The target is a Post-SET domain-containing protein from the bacterial phylum Actinomycetota, and the sequence used here may be just one domain of it. The site of interest spans a helical stretch near the start of the chain and the neighboring strands and loops. The binder is a nanobody of 116 residues, with three variable loops (CDR1, CDR2 and CDR3) on a supporting framework.

Target sequence: MEGSARNDWLIENQQTVRSANERLQAVAAGVVPTDQLVPFLCECADGSCLGRVDMKVAEYDEIHSDRDRYSIIHDHELANGEAVIEERALFDVVSKRMNQAV

Starting nanobody sequence: EVQLVESGGGLVQAGGSLRLSCAASGSISGFLLAGWYRQAPGKQRVVVASIVSDGGTDYSNSVKGRFTISRDNAKNTVYLQMNSLKPEDTAVYYCWLLSLSLQDYWGQGTQVTVSS

Here is the predicted structure of the unmutated complex.
Amino acid sequence: MEGSARNDWLIENQQTVRSANERLQAVAAGVVPTDQLVPFLCECADGSCLGRVDMKVAEYDEIHSDRDRYSIIHDHELANGEAVIEERALFDVVSKRMNQAV
Amino acid sequence: EVQLVESGGGLVQAGGSLRLSCAASGSISGFLLAGWYRQAPGKQRVVVASIVSDGGTDYSNSVKGRFTISRDNAKNTVYLQMNSLKPEDTAVYYCWLLSLSLQDYWGQGTQVTVSS
Repeated sequence: MEGSARNDWLIENQQTVRSANERLQAVAAGVVPTDQLVPFLCECADGSCLGRVDMKVAEYDEIHSDRDRYSIIHDHELANGEAVIEERALFDVVSKRMNQAV
Repeated sequence: EVQLVESGGGLVQAGGSLRLSCAASGSISGFLLAGWYRQAPGKQRVVVASIVSDGGTDYSNSVKGRFTISRDNAKNTVYLQMNSLKPEDTAVYYCWLLSLSLQDYWGQGTQVTVSS
């Protein structure tokens, strides 16, 4: 019933989380060893998610060089228009572009 | 071990202001990322604001222009200045922090109640 309005809220929350992760990546690149896993915030659509996705800073940067890609804990909630495009060992990579391509 | 302690919550009339503080109770090496999230009665928890160790900030749309996150690195303390409060800001506010040693810390929460 409230799926569209809830989805708009979930998308805004994801973007806030993504922005925080991008800043975390930039700061961590200067202070943590390159092989150290960093517990980035899970970028799933669930606004109550407290989960973390562990990856190296360079891996985060590689994945998110495409602005439509997000990293989430396996099987976590997707927003409308998102699809899992890659399953990695510790997390899934999702893309908003998969459902928006015409 | 290290615990985060929130303070500054309480009851305030609509249009009023509160300042929340979040301080570590023990030794930490500093932080990479810190922030606030809130949970209103019957609703999901949501991220409200975040701040990175270099000073960069992000806000949810519902609080932009009204709330300001800031920090005092010497005290390892994070603040949330909340202005122009509305009844819909009523929630338990939690702080969280990721340290330079990559340890997560969570507070127990502080209640903010905004009366109409």

Residues are numbered sequentially along each chain, not by an antibody numbering scheme. Every structure and binding effect described here is a computational prediction, and none is a laboratory measurement.

Each mutant carries one replacement in the nanobody and is compared with the parent, meaning the best design so far. The first parent is the starting nanobody, for which the model finds no reliable position on the target.

What happens when L is changed to S at position 32, in CDR1?

Result: Predicted affinity is lower, and the parent stays. Serine swaps a hydrophobic side chain for a small polar one, which may remove useful nonpolar surface. Neither design docks reliably, however, so no particular contact can be blamed.

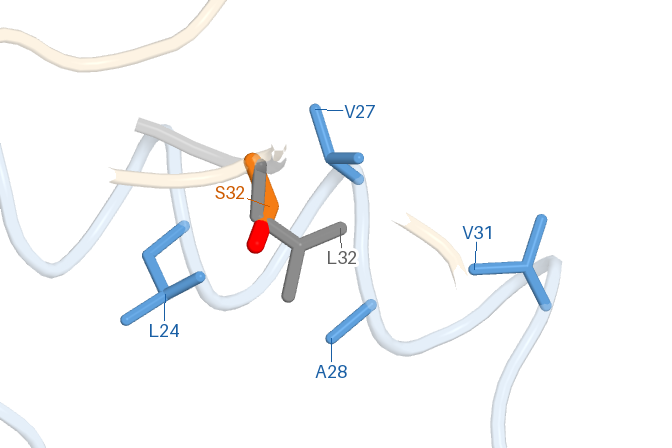
L to S at nanobody position 32, near the target's L24, V27, A28 and V31, with the old side chain gray, the new one orange and target residues blue. The close-ups each come from a single predicted structure, whose polar contacts are dashed; only those that persist from model to model count as bonds in the text.

How does the nanobody respond to V to W at position 52, in CDR2?

Result: The mutant has lower predicted affinity and is dropped. Tryptophan is much larger than valine and could be hard to accommodate. That remains a guess, since the binding arrangement is uncertain both before and after.

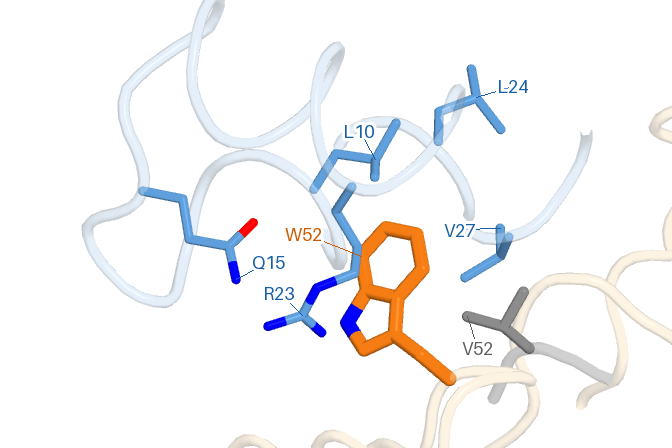
V to W at position 52, shown with target residues including R23, L24 and V27.

What does T to G at position 57, also in CDR2, do?

Result: Predicted affinity is essentially unchanged, so the parent is retained. Glycine removes the side chain and gives the backbone more freedom. The mutant can be placed on the target, but its G57 only grazes the target's R23.

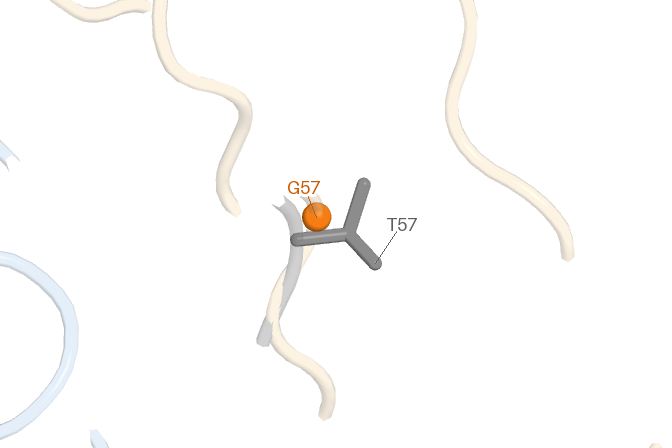
T to G at position 57, with no target residue near enough to be drawn.

Does S to T at position 53, in CDR2, make a difference?

Result: There is no appreciable change in predicted affinity, and the replacement is not kept. Threonine retains serine's hydroxyl and adds a methyl group. This modest change leaves the nanobody's placement as uncertain as before.

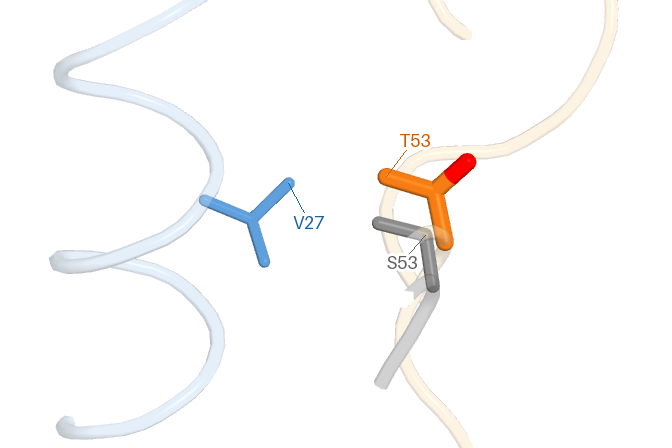
S to T at position 53, beside the target's V27.

What follows from L to M at position 102, in CDR3?

Result: Predicted affinity stays about level, and the parent remains. In the mutant, M102 rests against the target's Q36, V38 and P39, though the parent offers no dependable structure for comparison. Methionine and leucine are hydrophobic and similar in size, which plausibly lets one stand in for the other.

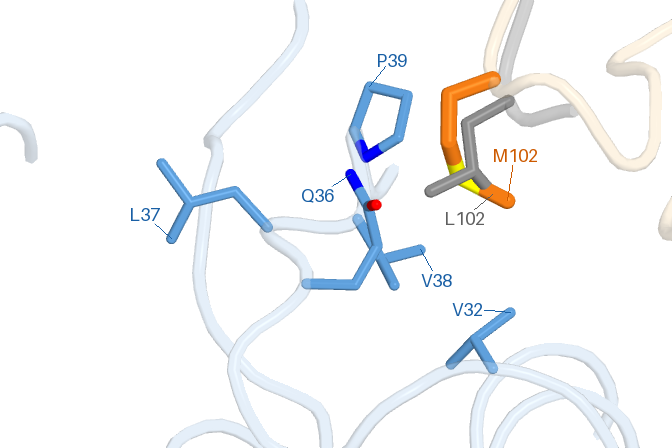
L to M at position 102, with the target's V32, Q36, L37, V38 and P39.

What is the effect of D to V at position 58, at the edge of CDR2?

Result: Predicted affinity is higher, and this mutant becomes the parent. The nanobody now has a credible position, with V58 against S19 and R23 on the target's helix.

One might expect aspartate to suit a spot near arginine. But arginine also has a hydrocarbon stem, and valine can lie against such a surface without the cost of stripping water from a charged group. This may explain the gain, although the aspartate's earlier contacts are unknown.

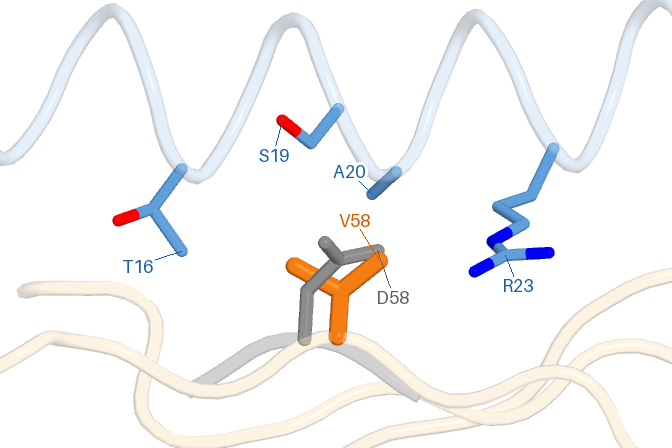
D to V at position 58, alongside the target's T16, S19, A20 and R23.

With V58 in place, how does L to P at position 102 fare?

Result: The replacement lowers predicted affinity and is discarded. The parent's L102 lies against the target's V32 and Q36, whereas the mutant can no longer be placed with confidence. Proline has less reach than leucine and restricts the backbone, so it may both lose packing and distort CDR3.

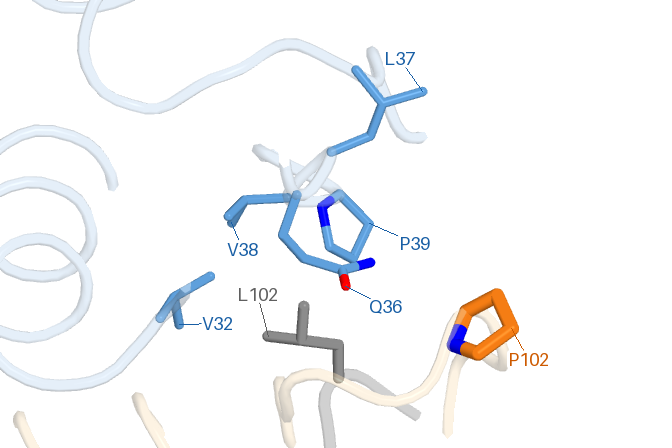
L to P at position 102, with the mutant laid onto the parent's pose near the target's V32, Q36 and P39.

What about L to F at position 98, in CDR3?

Result: Predicted affinity is lower here, and the parent stands. The nanobody's L98 touches both L24 on the target's helix and P39 on a target strand. With phenylalanine, the model no longer settles on a reliable arrangement. Both residues are hydrophobic, so the likely difficulty is shape: a broad, rigid ring may not fit where a branched chain does.

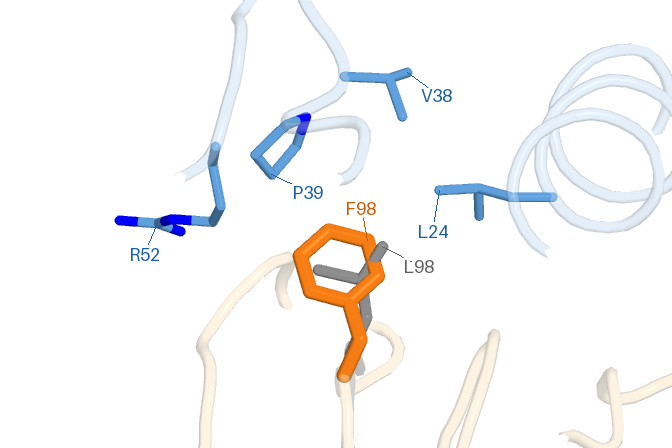
L to F at position 98, among the target's L24, V38, P39 and R52.

What comes of L to Q at position 33, in CDR1?

Result: Predicted affinity is much higher, and Q33 joins V58 in the new parent. The old leucine packs against the target's L24. Glutamine preserves that contact and adds a hydrogen bond to the backbone of the target's A20.

Glutamine seems able to do two jobs here, with its methylene groups supplying nonpolar contact and its amide reaching a polar partner. Even a hydrophobic stretch of target has backbone groups that a well-placed side chain can use.

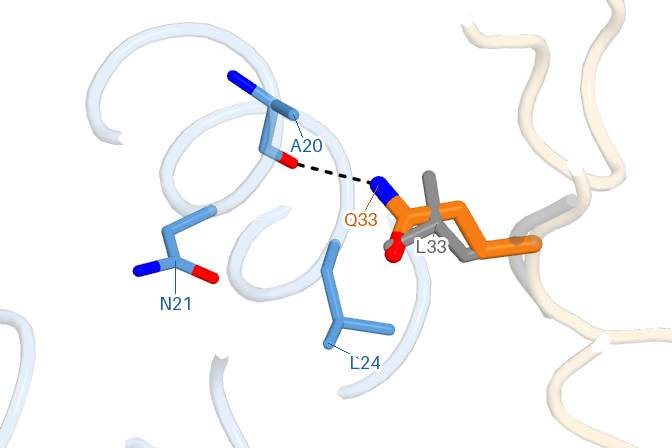
L to Q at position 33, next to the target's A20, N21 and L24.

On this parent, which carries Q33, what does L to F at position 98 do?

Result: The mutant's predicted affinity is far lower, so L98 stays. Leucine again contacts the target's L24 and P39, while phenylalanine keeps only P39. The same replacement has now been unfavorable in two parents, which suggests that leucine's shape suits the space between helix and strand.

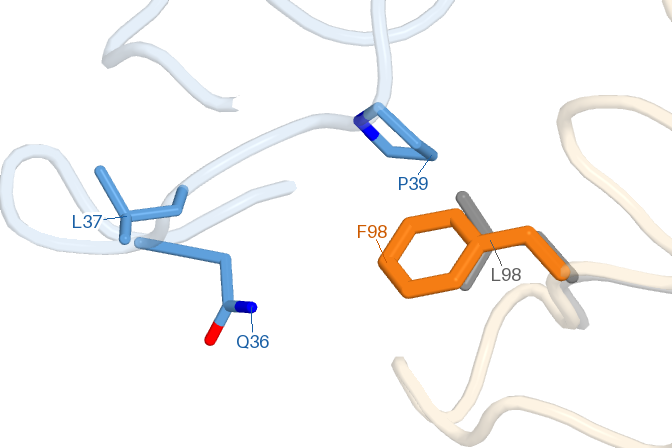
L to F at position 98, with the parent laid onto the mutant's pose and the target's Q36, L37 and P39 drawn.

How does D to S at position 54, in CDR2, compare with the parent?

Result: The two have similar predicted affinity, and the parent is kept. Aspartate lies against the target's V27, which the shorter serine hardly reaches. Elsewhere, the nanobody's W96 loses contact with the target's L41. Neither loss registers in the outcome, and the charge at position 54 appears dispensable.

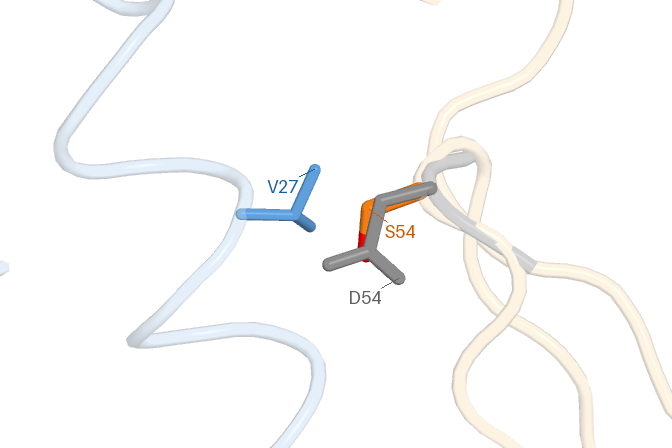
D to S at position 54, close to the target's V27.

What happens with T to Q at position 57?

Result: Predicted affinity holds about steady, and the replacement is not carried forward. Threonine and glutamine both merely brush the target's R23, while the nanobody's L102 slips away from the target's V32. Since glycine was also neutral in an earlier parent, this side chain probably contributes little to the interface.

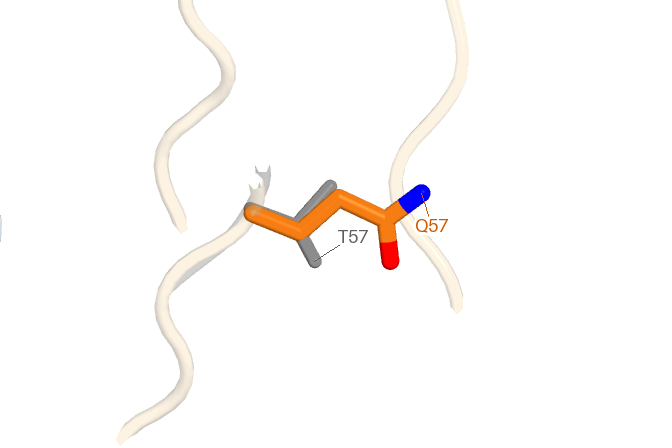
T to Q at position 57, where no target residue lies close enough to show.

What does the model make of L to Y at position 102?

Result: It predicts lower affinity, leaving the parent in place. Leucine and tyrosine both contact the target's V32, Q36 and P39, so the contacts alone do not explain the drop. The larger ring or its hydroxyl may sit less comfortably against the same partners.

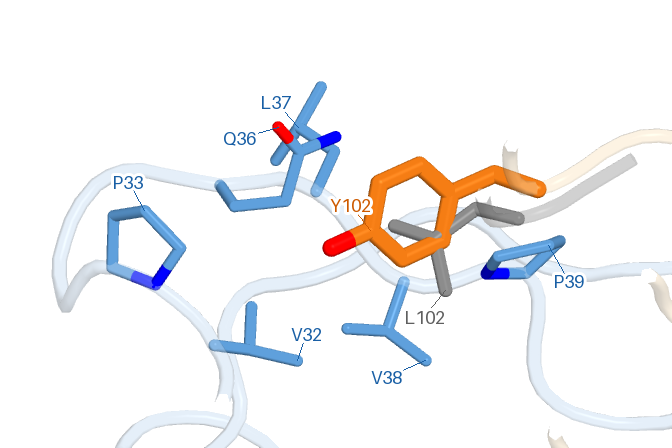
L to Y at position 102, with target residues including V32, Q36 and P39.

How does V to T at position 52 turn out?

Result: Predicted affinity is about the same, and valine is retained. Threonine has nearly valine's shape and rests on the same target residues, R23 and V27. Elsewhere, the nanobody's Q44 loses contact with the target's W9, as does its L102 with the target's V32. Taken with the earlier tryptophan mutant, this suggests that size matters more than polarity at position 52.

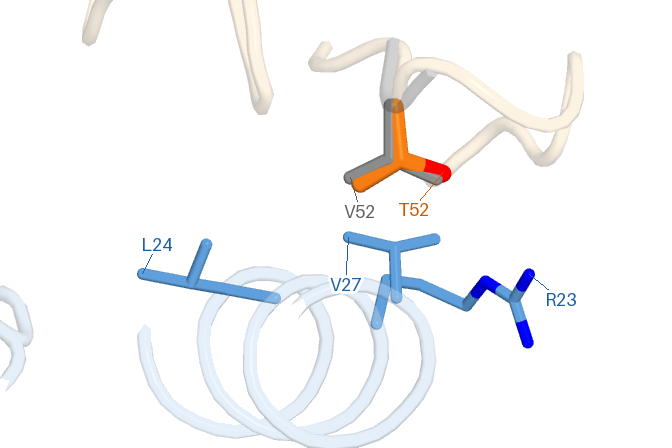
V to T at position 52, facing the target's R23, L24 and V27.

What is the outcome of D to Y at position 104, in CDR3?

Result: Higher predicted affinity makes this mutant the parent, now carrying Q33, V58 and Y104. Aspartate forms a salt bridge with the target's R52. Tyrosine gives that up, but packs against the target's P39, L41 and R52 and hydrogen bonds to the backbone of P39. Meanwhile, the nanobody's L98 loses its contact with P39.

A salt bridge near the surface competes with water and often yields little net benefit. A ring that covers nonpolar surface, together with a backbone hydrogen bond, apparently offers more here.

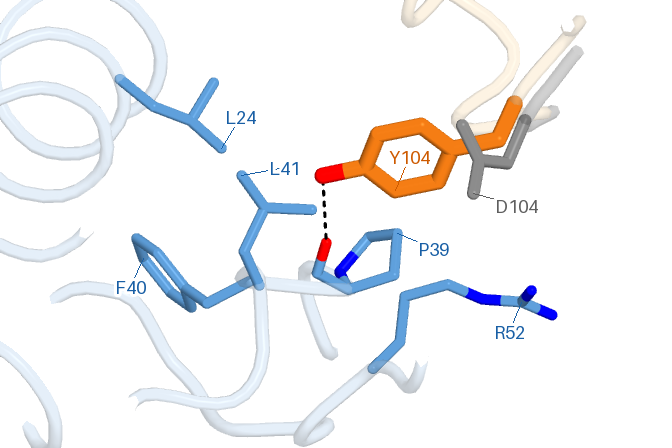
D to Y at position 104, with the target's L24, P39, F40, L41 and R52.

What follows when Q is changed to E at position 33?

Result: Predicted affinity is lower than the parent's, so Q33 remains. Glutamate still touches the target's L24 and gains a salt bridge with the target's R52, but the hydrogen bond to A20 disappears. Unlike glutamine's amide, a charged carboxylate cannot donate a hydrogen bond to a backbone carbonyl.

The effects spread. The nanobody's Y104 loses its hydrogen bond to the target's P39 and its packing on P39 and L41. In return, the nanobody's L98 regains P39, and its T57 makes a backbone hydrogen bond with the target's R23. The new interactions seem not to repay what is lost at positions 33 and 104.

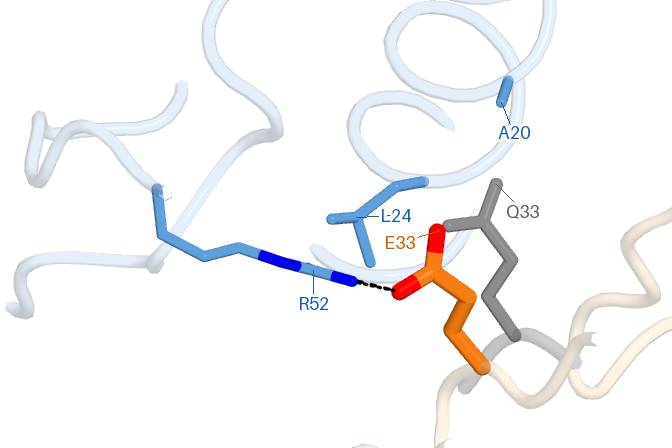
Q to E at position 33, shown with the target's A20, L24 and R52.

What does L to A at position 102 do?

Result: The mutant comes out with lower predicted affinity and is set aside. Leucine packs against the target's Q36 and P39, while alanine only skims those residues and L37. The nanobody's L98 recovers contact with P39, apparently without compensating. Alongside methionine, proline and tyrosine, alanine points to a preference for a medium-sized, flexible hydrophobic side chain here.

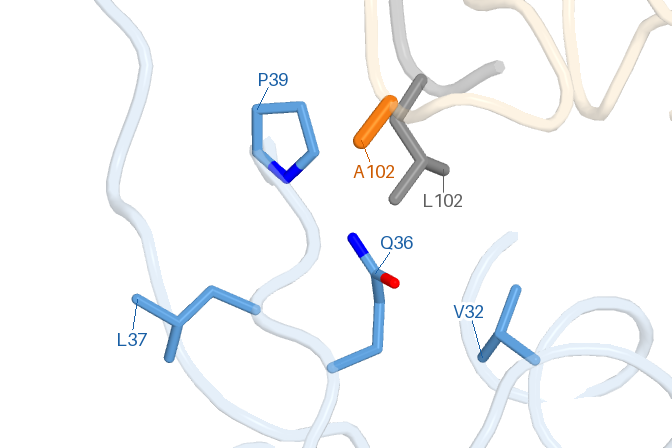
L to A at position 102, near the target's V32, Q36, L37 and P39.

The best design overall carries three replacements: L to Q at position 33, D to V at position 58 and D to Y at position 104. Its predicted affinity is far higher than that of the starting nanobody, and its modelled interface is moderately confident.

Final nanobody sequence: EVQLVESGGGLVQAGGSLRLSCAASGSISGFLQAGWYRQAPGKQRVVVASIVSDGGTVYSNSVKGRFTISRDNAKNTVYLQMNSLKPEDTAVYYCWLLSLSLQYYWGQGTQVTVSS

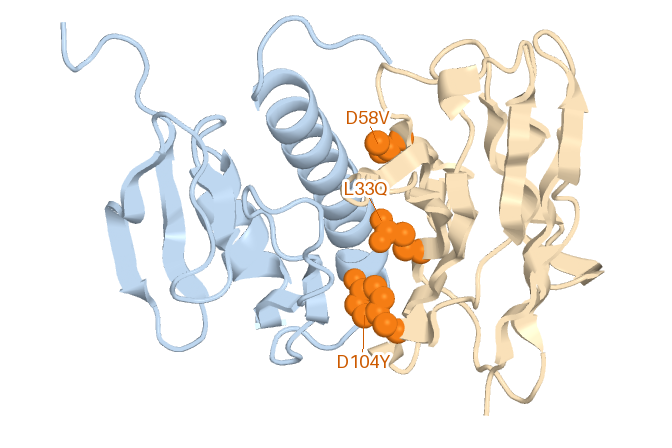
The whole final complex, with the target pale blue, the nanobody pale orange and the side chains that differ from the start as orange spheres.

So what does this target want from a binder? Along the target's helix, the predictions favor a neutral amide at nanobody position 33, reaching the backbone of A20 while covering L24. They also favor leucine at positions 32 and 98, both against the target's L24. Compact side chains suit CDR2: valine at position 58 against the target's S19, and valine or threonine at position 52 against its R23 and V27.

On the target's strands and adjoining loop, the predictions favor tyrosine at position 104, covering P39, L41 and R52 and bonding to the backbone. Position 102 suits leucine, or possibly methionine, against the target's Q36 and P39.

Other nanobody residues extend the modelled interface, though no mutant tests them. W96 meets the target's L41, and the framework's R45 and W106 meet its L50. The framework's V46 and V47 lie along the target's helix, while hydrogen bonds link nanobody Q44 to target D46, nanobody V47 to target N13, and nanobody N61 and S62 to target E12.

The replacements tried at positions 53, 54 and 57 make little predicted difference. The predictions weigh against aromatic rings at positions 52, 98 and 102, serine at 32, and proline or alanine at 102. They also disfavor acidic side chains at 33, 58 and 104, even where a salt bridge to the target's R52 is available. At those positions, they favor uncharged side chains that pack closely and, at 33 and 104, hydrogen bond to the target's backbone.